# A nanobody against a Bacteroidota acylphosphatase, mutant by mutant

The target, an acylphosphatase from Bacteroidota: MVCYQIRVVGKVQGVFYRASTKTVADELGVKGWVKNELDGSVLIEAEGTKDKLIDLMAWCKKGPLHAKVDSIERTEVDLKHHNVFLIRH

The starting nanobody (VHH): QVQLVESGGALVQPGGSLRLSCAASGFIVRFAEMRWYRQAPGKEREWVAGIEAVTGDTKYEDSVKGRFTISRDDARNTVYLQMNSLKPEDTAVYYCAKILYDNDKITSVYWGQGTQVTVSS

Co-folded model of the target and the binder:
């Protein structure tokens, strides 16, 4: 079990990125949250097995149909013991 | 647990066709890079074809281009290799693989047990 914060930079707000991320995270069994940042990026905190988080990040690099992802950055953080995956505001 | 089960290997005549299947469990194939490899007796395992995570973009080893097609069925969580115009040199055990990338480097490979393809008269 690991926990990553993943910053997604690009045209990623206003394109259903957060809702799509929750759908994918729920499919993968990944817990945590996703929110929009004031600088236009999307921040994800994702907790699960390393394999599942790598699979989530493969999706994050593309995003939903109208997203344009320029880059993603990940940082490992302490486990938070998330029980659900939520959209935060 | 990641499991990959190949099937569809058979004895066929030169010029024949086969479709191999790789049933996956413990992960979702749509989010993974999947590849086929093959290993002939006395030779090293060699890459044959790949399909990228999410996009589904495909790549092939030169000797199989135009003859082999990798595809996936997301609803069945299964990867296929359609092999046409088979030649005796295609005789090998064919392996399905899940490739785990981290920081743009392969860190792990999950293998199936393989399925035997034999092309001979």
């Amino acid at each position: 079990m690991v926990c990553y914060q993943i910053r997604v930079v690009g045209k990623v707000q206003g394109v259903f990125y957060r809702a799509s991320t929750k759908t994918v995270a729920d499919e993968l069994g990944v817990k945590g949250w996703v929110k929009n940042e004031l600088d236009g990026s999307v921040l994800i905190e994702a907790e699960g097995t390393k394999d599942k988080l790598i699979d989530l990040m493969a999706w994050c690099k593309k995003g939903p149909l109208h997203a344009k992802v320029d880059s993603i950055e990940r940082t490992e953080v302490d486990l938070k013991h998330h029980n659900v995956f939520l959209i935060r505001h | 647990q990641v499991q990959l089960v190949e099937s569809g290997g058979a004895l066929v005549q030169p010029g024949g066709s086969l479709r191999l299947s790789c049933a996956a469990s413990g992960f979702i194939v749509r989010f993974a890079e999947m590849r086929w490899y093959r290993q002939a007796p006395g030779k090293e395992r060699e890459w044959v074809a790949g399909i990228e995570a999410v996009t589904g973009d495909t790549k092939y080893e030169d000797s199989v281009k135009g003859r082999f097609t990798i595809s996936r069925d997301d609803a069945r969580n299964t990867v296929y290799l359609q092999m046409n115009s088979l030649k005796p040199e295609d005789t090998a055990v064919y392996y399905c693989a899940k490739i785990l990338y981290d920081n743009d480097k392969i860190t792990s490979v999950y293998w199936g047990q393989g399925t035997q393809v034999t092309v001979s008269s």

The site was mostly helical. It had a hydrophobic patch formed by target V24, L28 and W59, the acidic residues E27, D51 and D55, and the basic residues K50, K61 and K62, with R74 contributed by a strand. Numbering runs sequentially along each chain and follows no antibody scheme.

In the starting model, CDR1 placed I28 and R30 against target E27 and laid F31 on the hydrophobic patch. CDR2 brought V54 and T55 to the area around target K62. CDR3 supplied most of the charged contacts through K98, D102 and D104, while L100 and Y110 rested against target D51.

All structures and effects described here came from computation, and none was measured in an experiment. Each mutant was built on the best design so far, called the reference, and compared with it.

## CDR1 and CDR3 at the hydrophobic patch and nearby acids

The double mutant F31W/L100F ranked far lower than the starting design. Binder F31 had packed against target V24, L28, D55 and W59, and binder L100 against target D51 and I54. With both side chains enlarged, the nanobody could not be placed on the target with confidence. Crowding was a plausible cause, but the effects of the two mutations could not be separated.

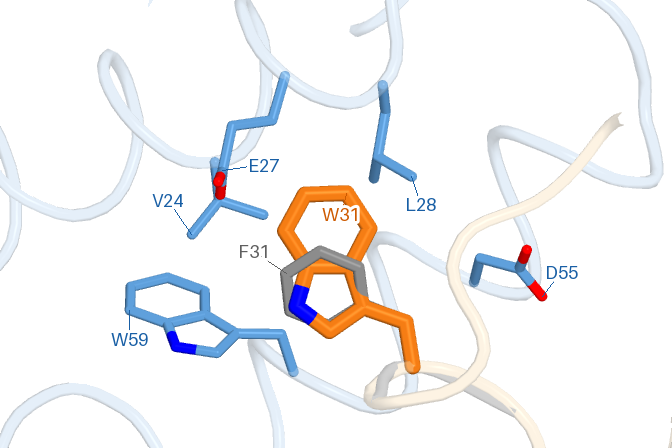
F31W overlaid on the reference pose near target V24, E27, L28, D55 and W59, with the old side chain in gray, the new one in orange and target residues in blue. In every panel, a dashed line is a polar contact in that particular model; the description keeps to bonds found in a majority of the models.

Y110P, in CDR3, was expected to reduce affinity sharply. The tyrosine had leaned on target D51 and hydrogen-bonded to it, and the mutant gave no reliable model of the complex. Proline cannot donate that bond and also restricts the backbone, either of which could have mattered.

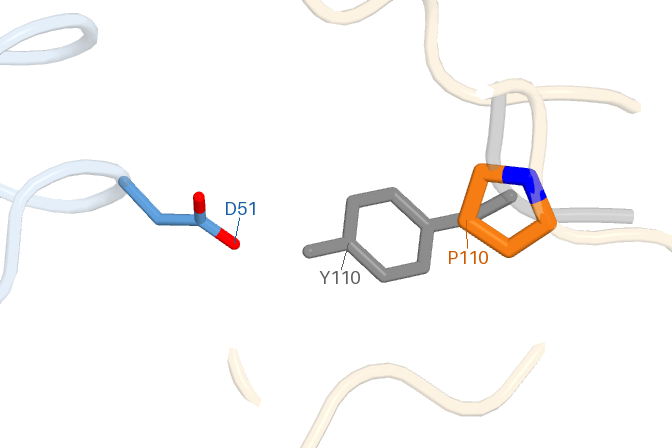
Y110P superimposed on the reference pose, beside target D51.

With R30E in CDR1, predicted affinity was much lower. The arginine had formed a salt bridge with target E27, and no convincing binding mode remained after the charge reversal. Repulsion between the new glutamate and E27 probably cost more than simply losing the bridge.

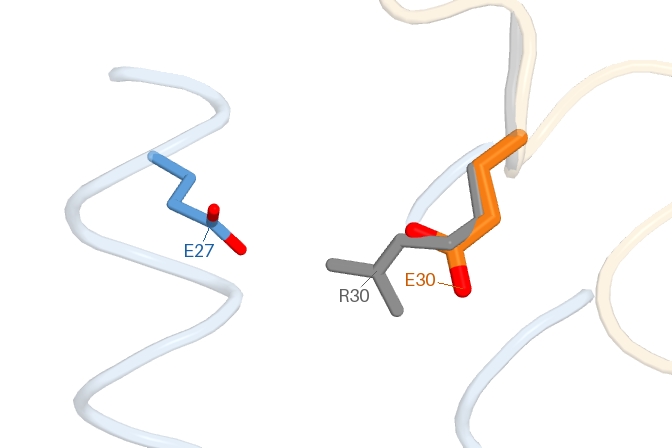
R30E laid onto the reference pose, with target E27.

K98L, in CDR3, ranked far below the reference. The lysine had paired with target D55, whereas the leucine mutant had no dependable pose. A shorter, uncharged side chain would presumably have left that carboxylate without a partner in the interface.

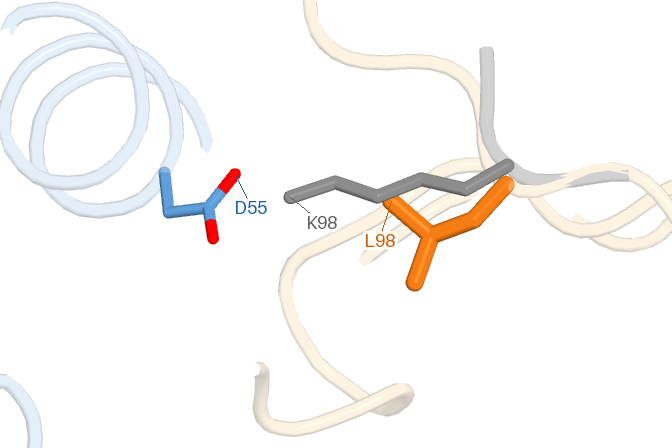
K98L and target D55, shown in the reference pose.

For Y110N, predicted affinity was far lower. The position of the nanobody became uncertain, so no replacement for the tyrosine's contacts with target D51 could be identified. Asparagine can donate a hydrogen bond and lacks proline's backbone restriction, which suggested that the reach or packing surface of the tyrosine mattered here.

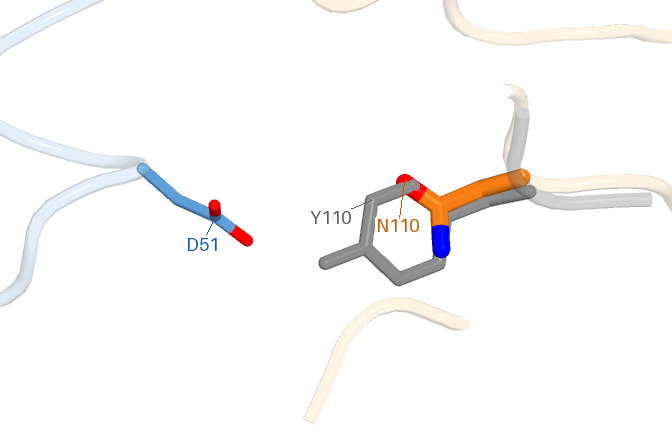
Y110N next to target D51.

F31Y ranked higher than the starting design and became the reference. The ring stayed against target V24, L28 and W59, and the tyrosine added a hydrogen bond to target E27. Its packing on target D55 dropped out of this model, as did the bridge from binder R30 to E27 and the packing of binder L100 on target D51 and I54.

Tyrosine seemed to suit a hydrophobic patch with an acid at its edge, offering a ring to one and a hydroxyl to the other. The mutant's gain despite losing the R30 bridge also fitted the idea that R30E had suffered from repulsion.

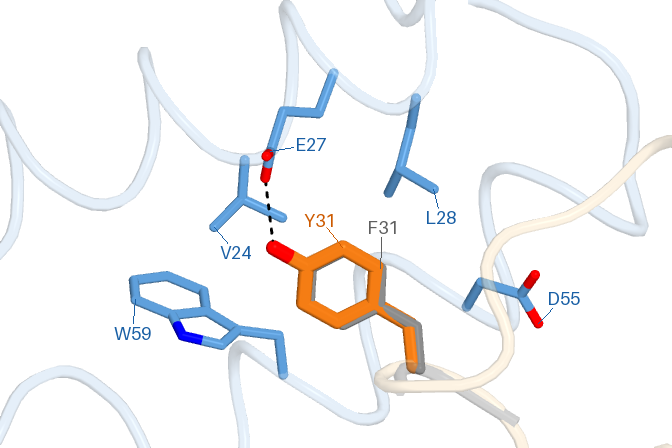
F31Y among target V24, E27, L28, D55 and W59.

The CDR3 pair K98R/T107E was expected to enhance affinity, and both mutations were carried forward with F31Y. Where the lysine had bridged only to target D55, the arginine engaged D51 as well, as its broad guanidinium group allows. Binder T107 had made no lasting contact, while E107 formed a salt bridge with target K50. Binder L100 also settled back onto target D51 and I54, and binder D102 picked up packing on I54. Better charge complementarity was the likely explanation, although neither mutation was tested alone.

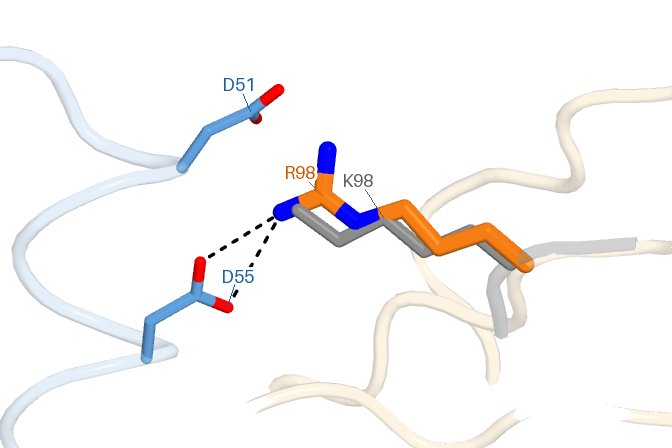
K98R with target D51 and D55.

Y31A ranked far lower than this new reference. In the reference, the tyrosine covered target V24, L28, D55 and W59 and hydrogen-bonded to E27. Cut back to a methyl group, it could hardly have filled that space, and the complex was no longer modelled with confidence. This pointed to position 31 as an anchor of the interface.

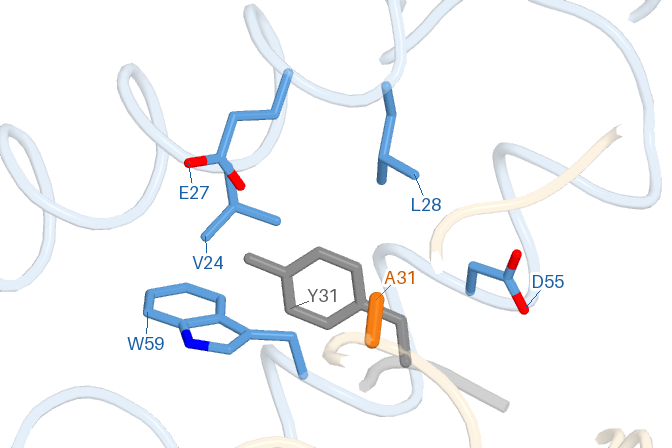
Y31A with target V24, E27, L28, D55 and W59 around it.

Y101L, in CDR3, gave higher predicted affinity and joined the reference. Tyrosine and leucine alike only grazed target I54, so the residue's own contacts did not explain the gain. Elsewhere, binder Y31 added packing on target E27, and binder V54 on target A58. The effect may have been indirect, through a small change in how the nanobody sat.

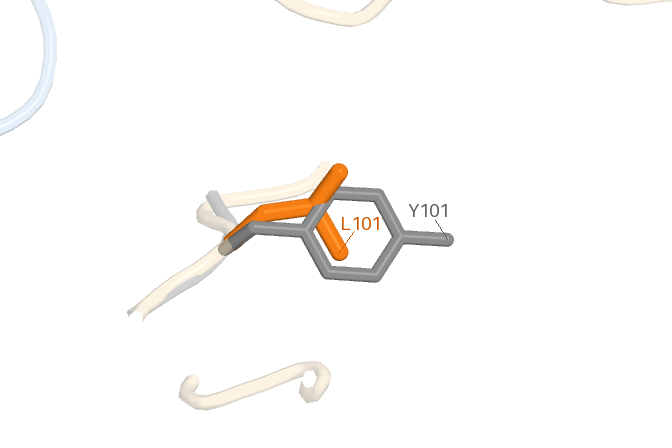
Y101L, with no target residue near enough to be drawn.

Y31I/L100R was expected to reduce affinity greatly. No trustworthy pose emerged, so only the old contacts could be examined. Isoleucine removed the ring from the hydrophobic patch and the hydroxyl from target E27, while arginine put a long, charged side chain where leucine had met target D51 and I54. Either change could have been responsible.

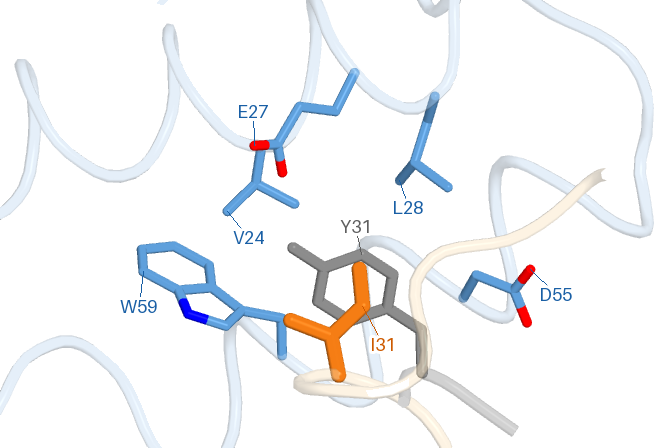
Y31I in relation to target V24, E27, L28, D55 and W59.

L101I left predicted affinity essentially unchanged, and leucine was retained. Isoleucine made the same glancing contact with target I54, consistent with a peripheral position that did not distinguish between these isomers.

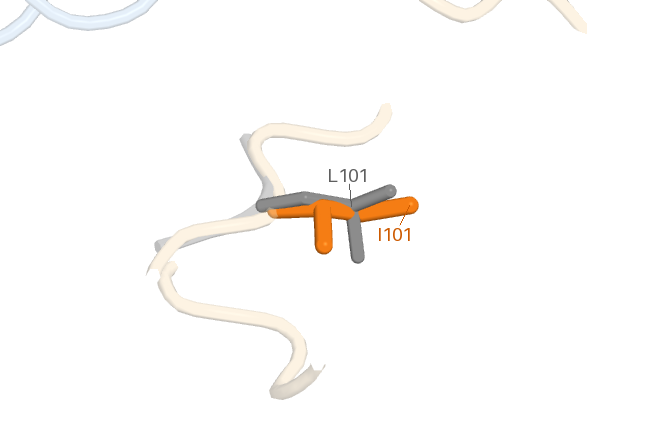
L101I, with no target residue within drawing distance.

## CDR2 and CDR3 along the helix from K50 to K62

V54L, in CDR2, ranked far below the reference. The binder's valine had packed against target A58, W59 and K62, but leucine kept only W59. The longer side chain thus touched less of the target, suggesting that the compact, beta-branched shape of valine fitted this part of the helix better.

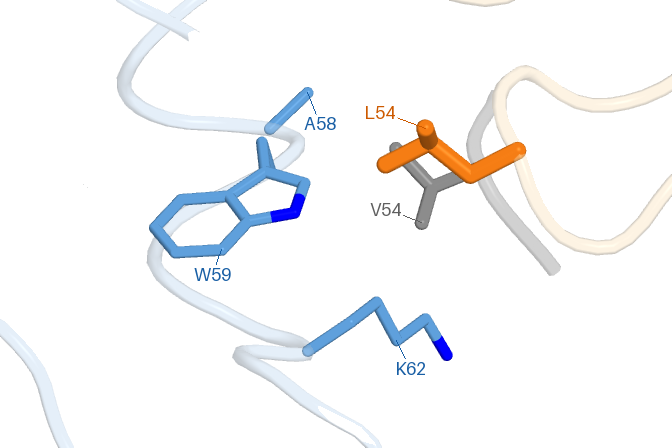
V54L beside target A58, W59 and K62.

Predicted affinity was much lower for L100H. Histidine preserved the leucine's packing on target D51 and I54 and even added a hydrogen bond to D51. However, binder R98 lost its salt bridge to that same aspartate, binder D102 lost its bridge to target K50, and binder V54 came away from target A58. The histidine may have competed with R98 for D51, gaining a local bond at the expense of the surrounding network.

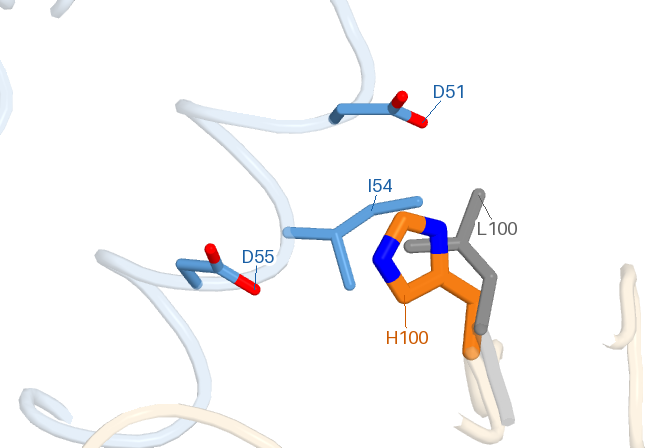
L100H with target D51, I54 and D55.

The CDR2 mutant A53V/T55E ranked much lower than the reference. Binder A53 had scarcely reached target A58, whereas V53 packed on A58 and K62. Binder T55 had rested on K62, but E55 hardly met it, and the new salt bridge to that lysine came from binder E52 instead. Meanwhile binder V54 lost its packing on target A58 and K62, and binder Y31 lost target D55. The new contacts apparently displaced more useful ones, though the share of each mutation was unknown.

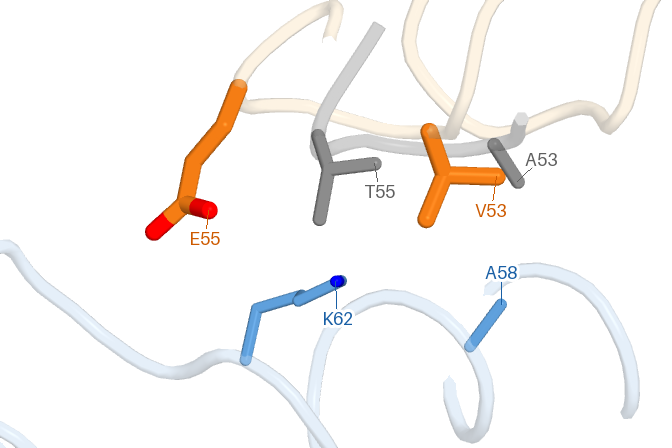
A53V/T55E near target A58 and K62.

R98N was expected to reduce affinity severely. The arginine had bridged target D51 and D55, and with asparagine the model found no secure placement. Together with K98L, this suggested that the position needed a long, positively charged side chain, since neither a hydrophobic nor a neutral polar residue had served.

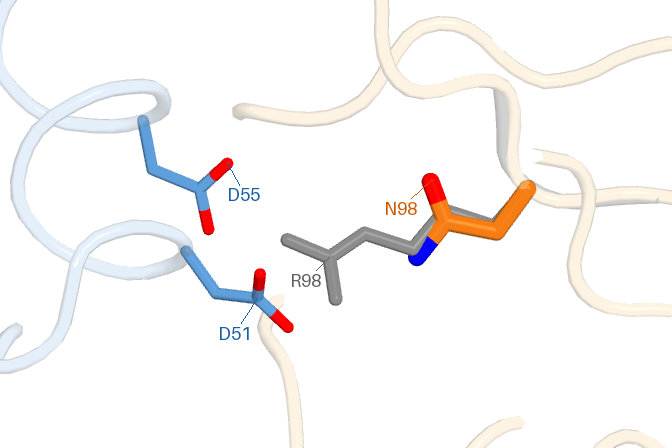
R98N overlaid on the reference pose, with target D51 and D55.

## The CDR3 tip near K50, K61 and R74

L100I/N103G ranked lower than the reference. Isoleucine held on to target D51 but lost the leucine's packing on target I54, and glycine gave up the asparagine's faint contact with target R74. The missing hydrophobic contact was a reasonable explanation, but added loop flexibility from the glycine could also have contributed.

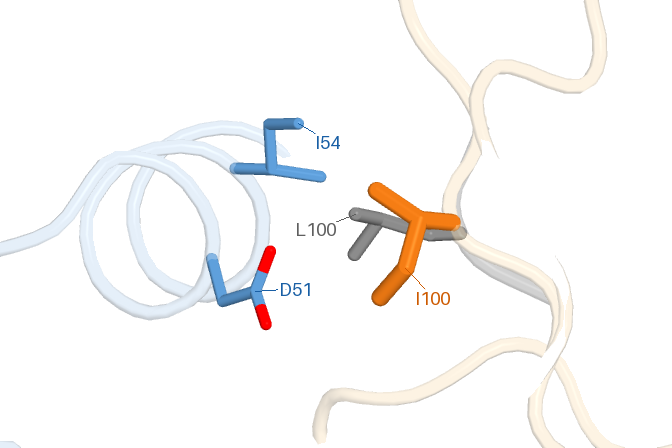
L100I against target D51 and I54.

D104G ranked about level with the reference and was not adopted. Although binder D104 had formed a salt bridge with target K61 in the starting model, it only brushed that lysine in the reference. Glycine made no steady contact at all, so the aspartate seemed to contribute little in this background.

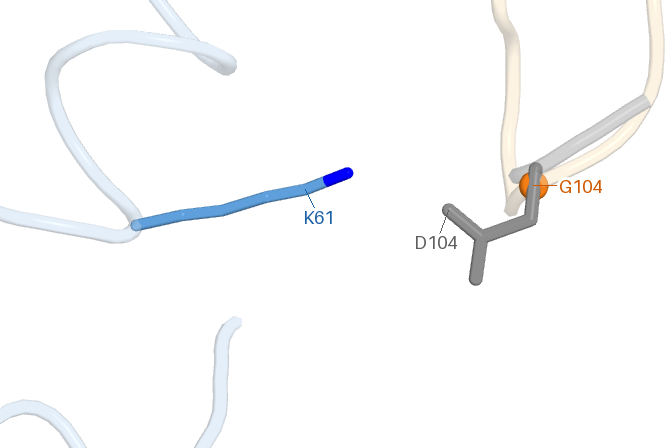
D104G and target K61.

With D102E, predicted affinity was lower. Glutamate kept the salt bridges to target K50 and R74 but lost the aspartate's packing on target I54. Since the charge was the same, the shorter side chain probably had the advantage of reaching those partners while staying close to the helix.

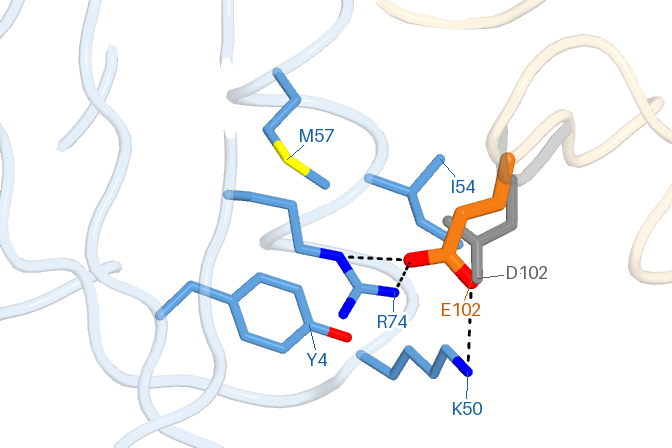
D102E among target Y4, K50, I54, M57 and R74.

## The whole interface

The best design overall carried F31Y/K98R/Y101L/T107E. It ranked far higher than the starting nanobody, and its interface was predicted with confidence.

Its sequence: QVQLVESGGALVQPGGSLRLSCAASGFIVRYAEMRWYRQAPGKEREWVAGIEAVTGDTKYEDSVKGRFTISRDDARNTVYLQMNSLKPEDTAVYYCARILLDNDKIESVYWGQGTQVTVSS

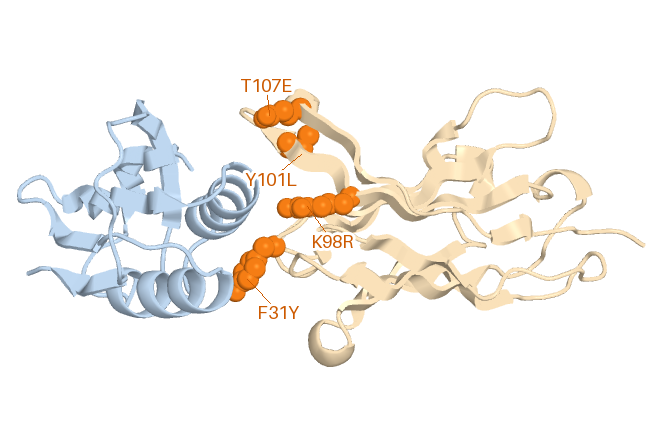
The final complex, with the target in pale blue, the nanobody in pale orange and the side chains that differ from the start as orange spheres.

The predictions favored a binder built around an aromatic anchor and a set of matched charges. At binder position 31 they preferred tyrosine, with its ring on target V24, L28 and W59 and a hydrogen bond to E27. Position 98 called for a long cation facing target D51 and D55, and the best combination was arginine there with a glutamate at 107 opposite target K50. Aspartate was preferred to glutamate at binder position 102, between target K50 and R74, and tyrosine was preferred at 110 for its reach to target D51.

Around these, the models favored closely fitting aliphatic side chains: binder V54 against target A58, W59 and K62, and binder L100 against target D51 and I54. There was more latitude at the periphery, where binder position 101 did about equally well with leucine or isoleucine, leucine having outranked tyrosine, and position 104 tolerated glycine.

The predictions argued against stripping the ring from binder position 31 or 110, neutralizing 98, lengthening 54 or 102, or putting an acid at 30 opposite target E27. They also disfavored mutants that gained a hydrogen bond or salt bridge while loosening established contacts across several loops.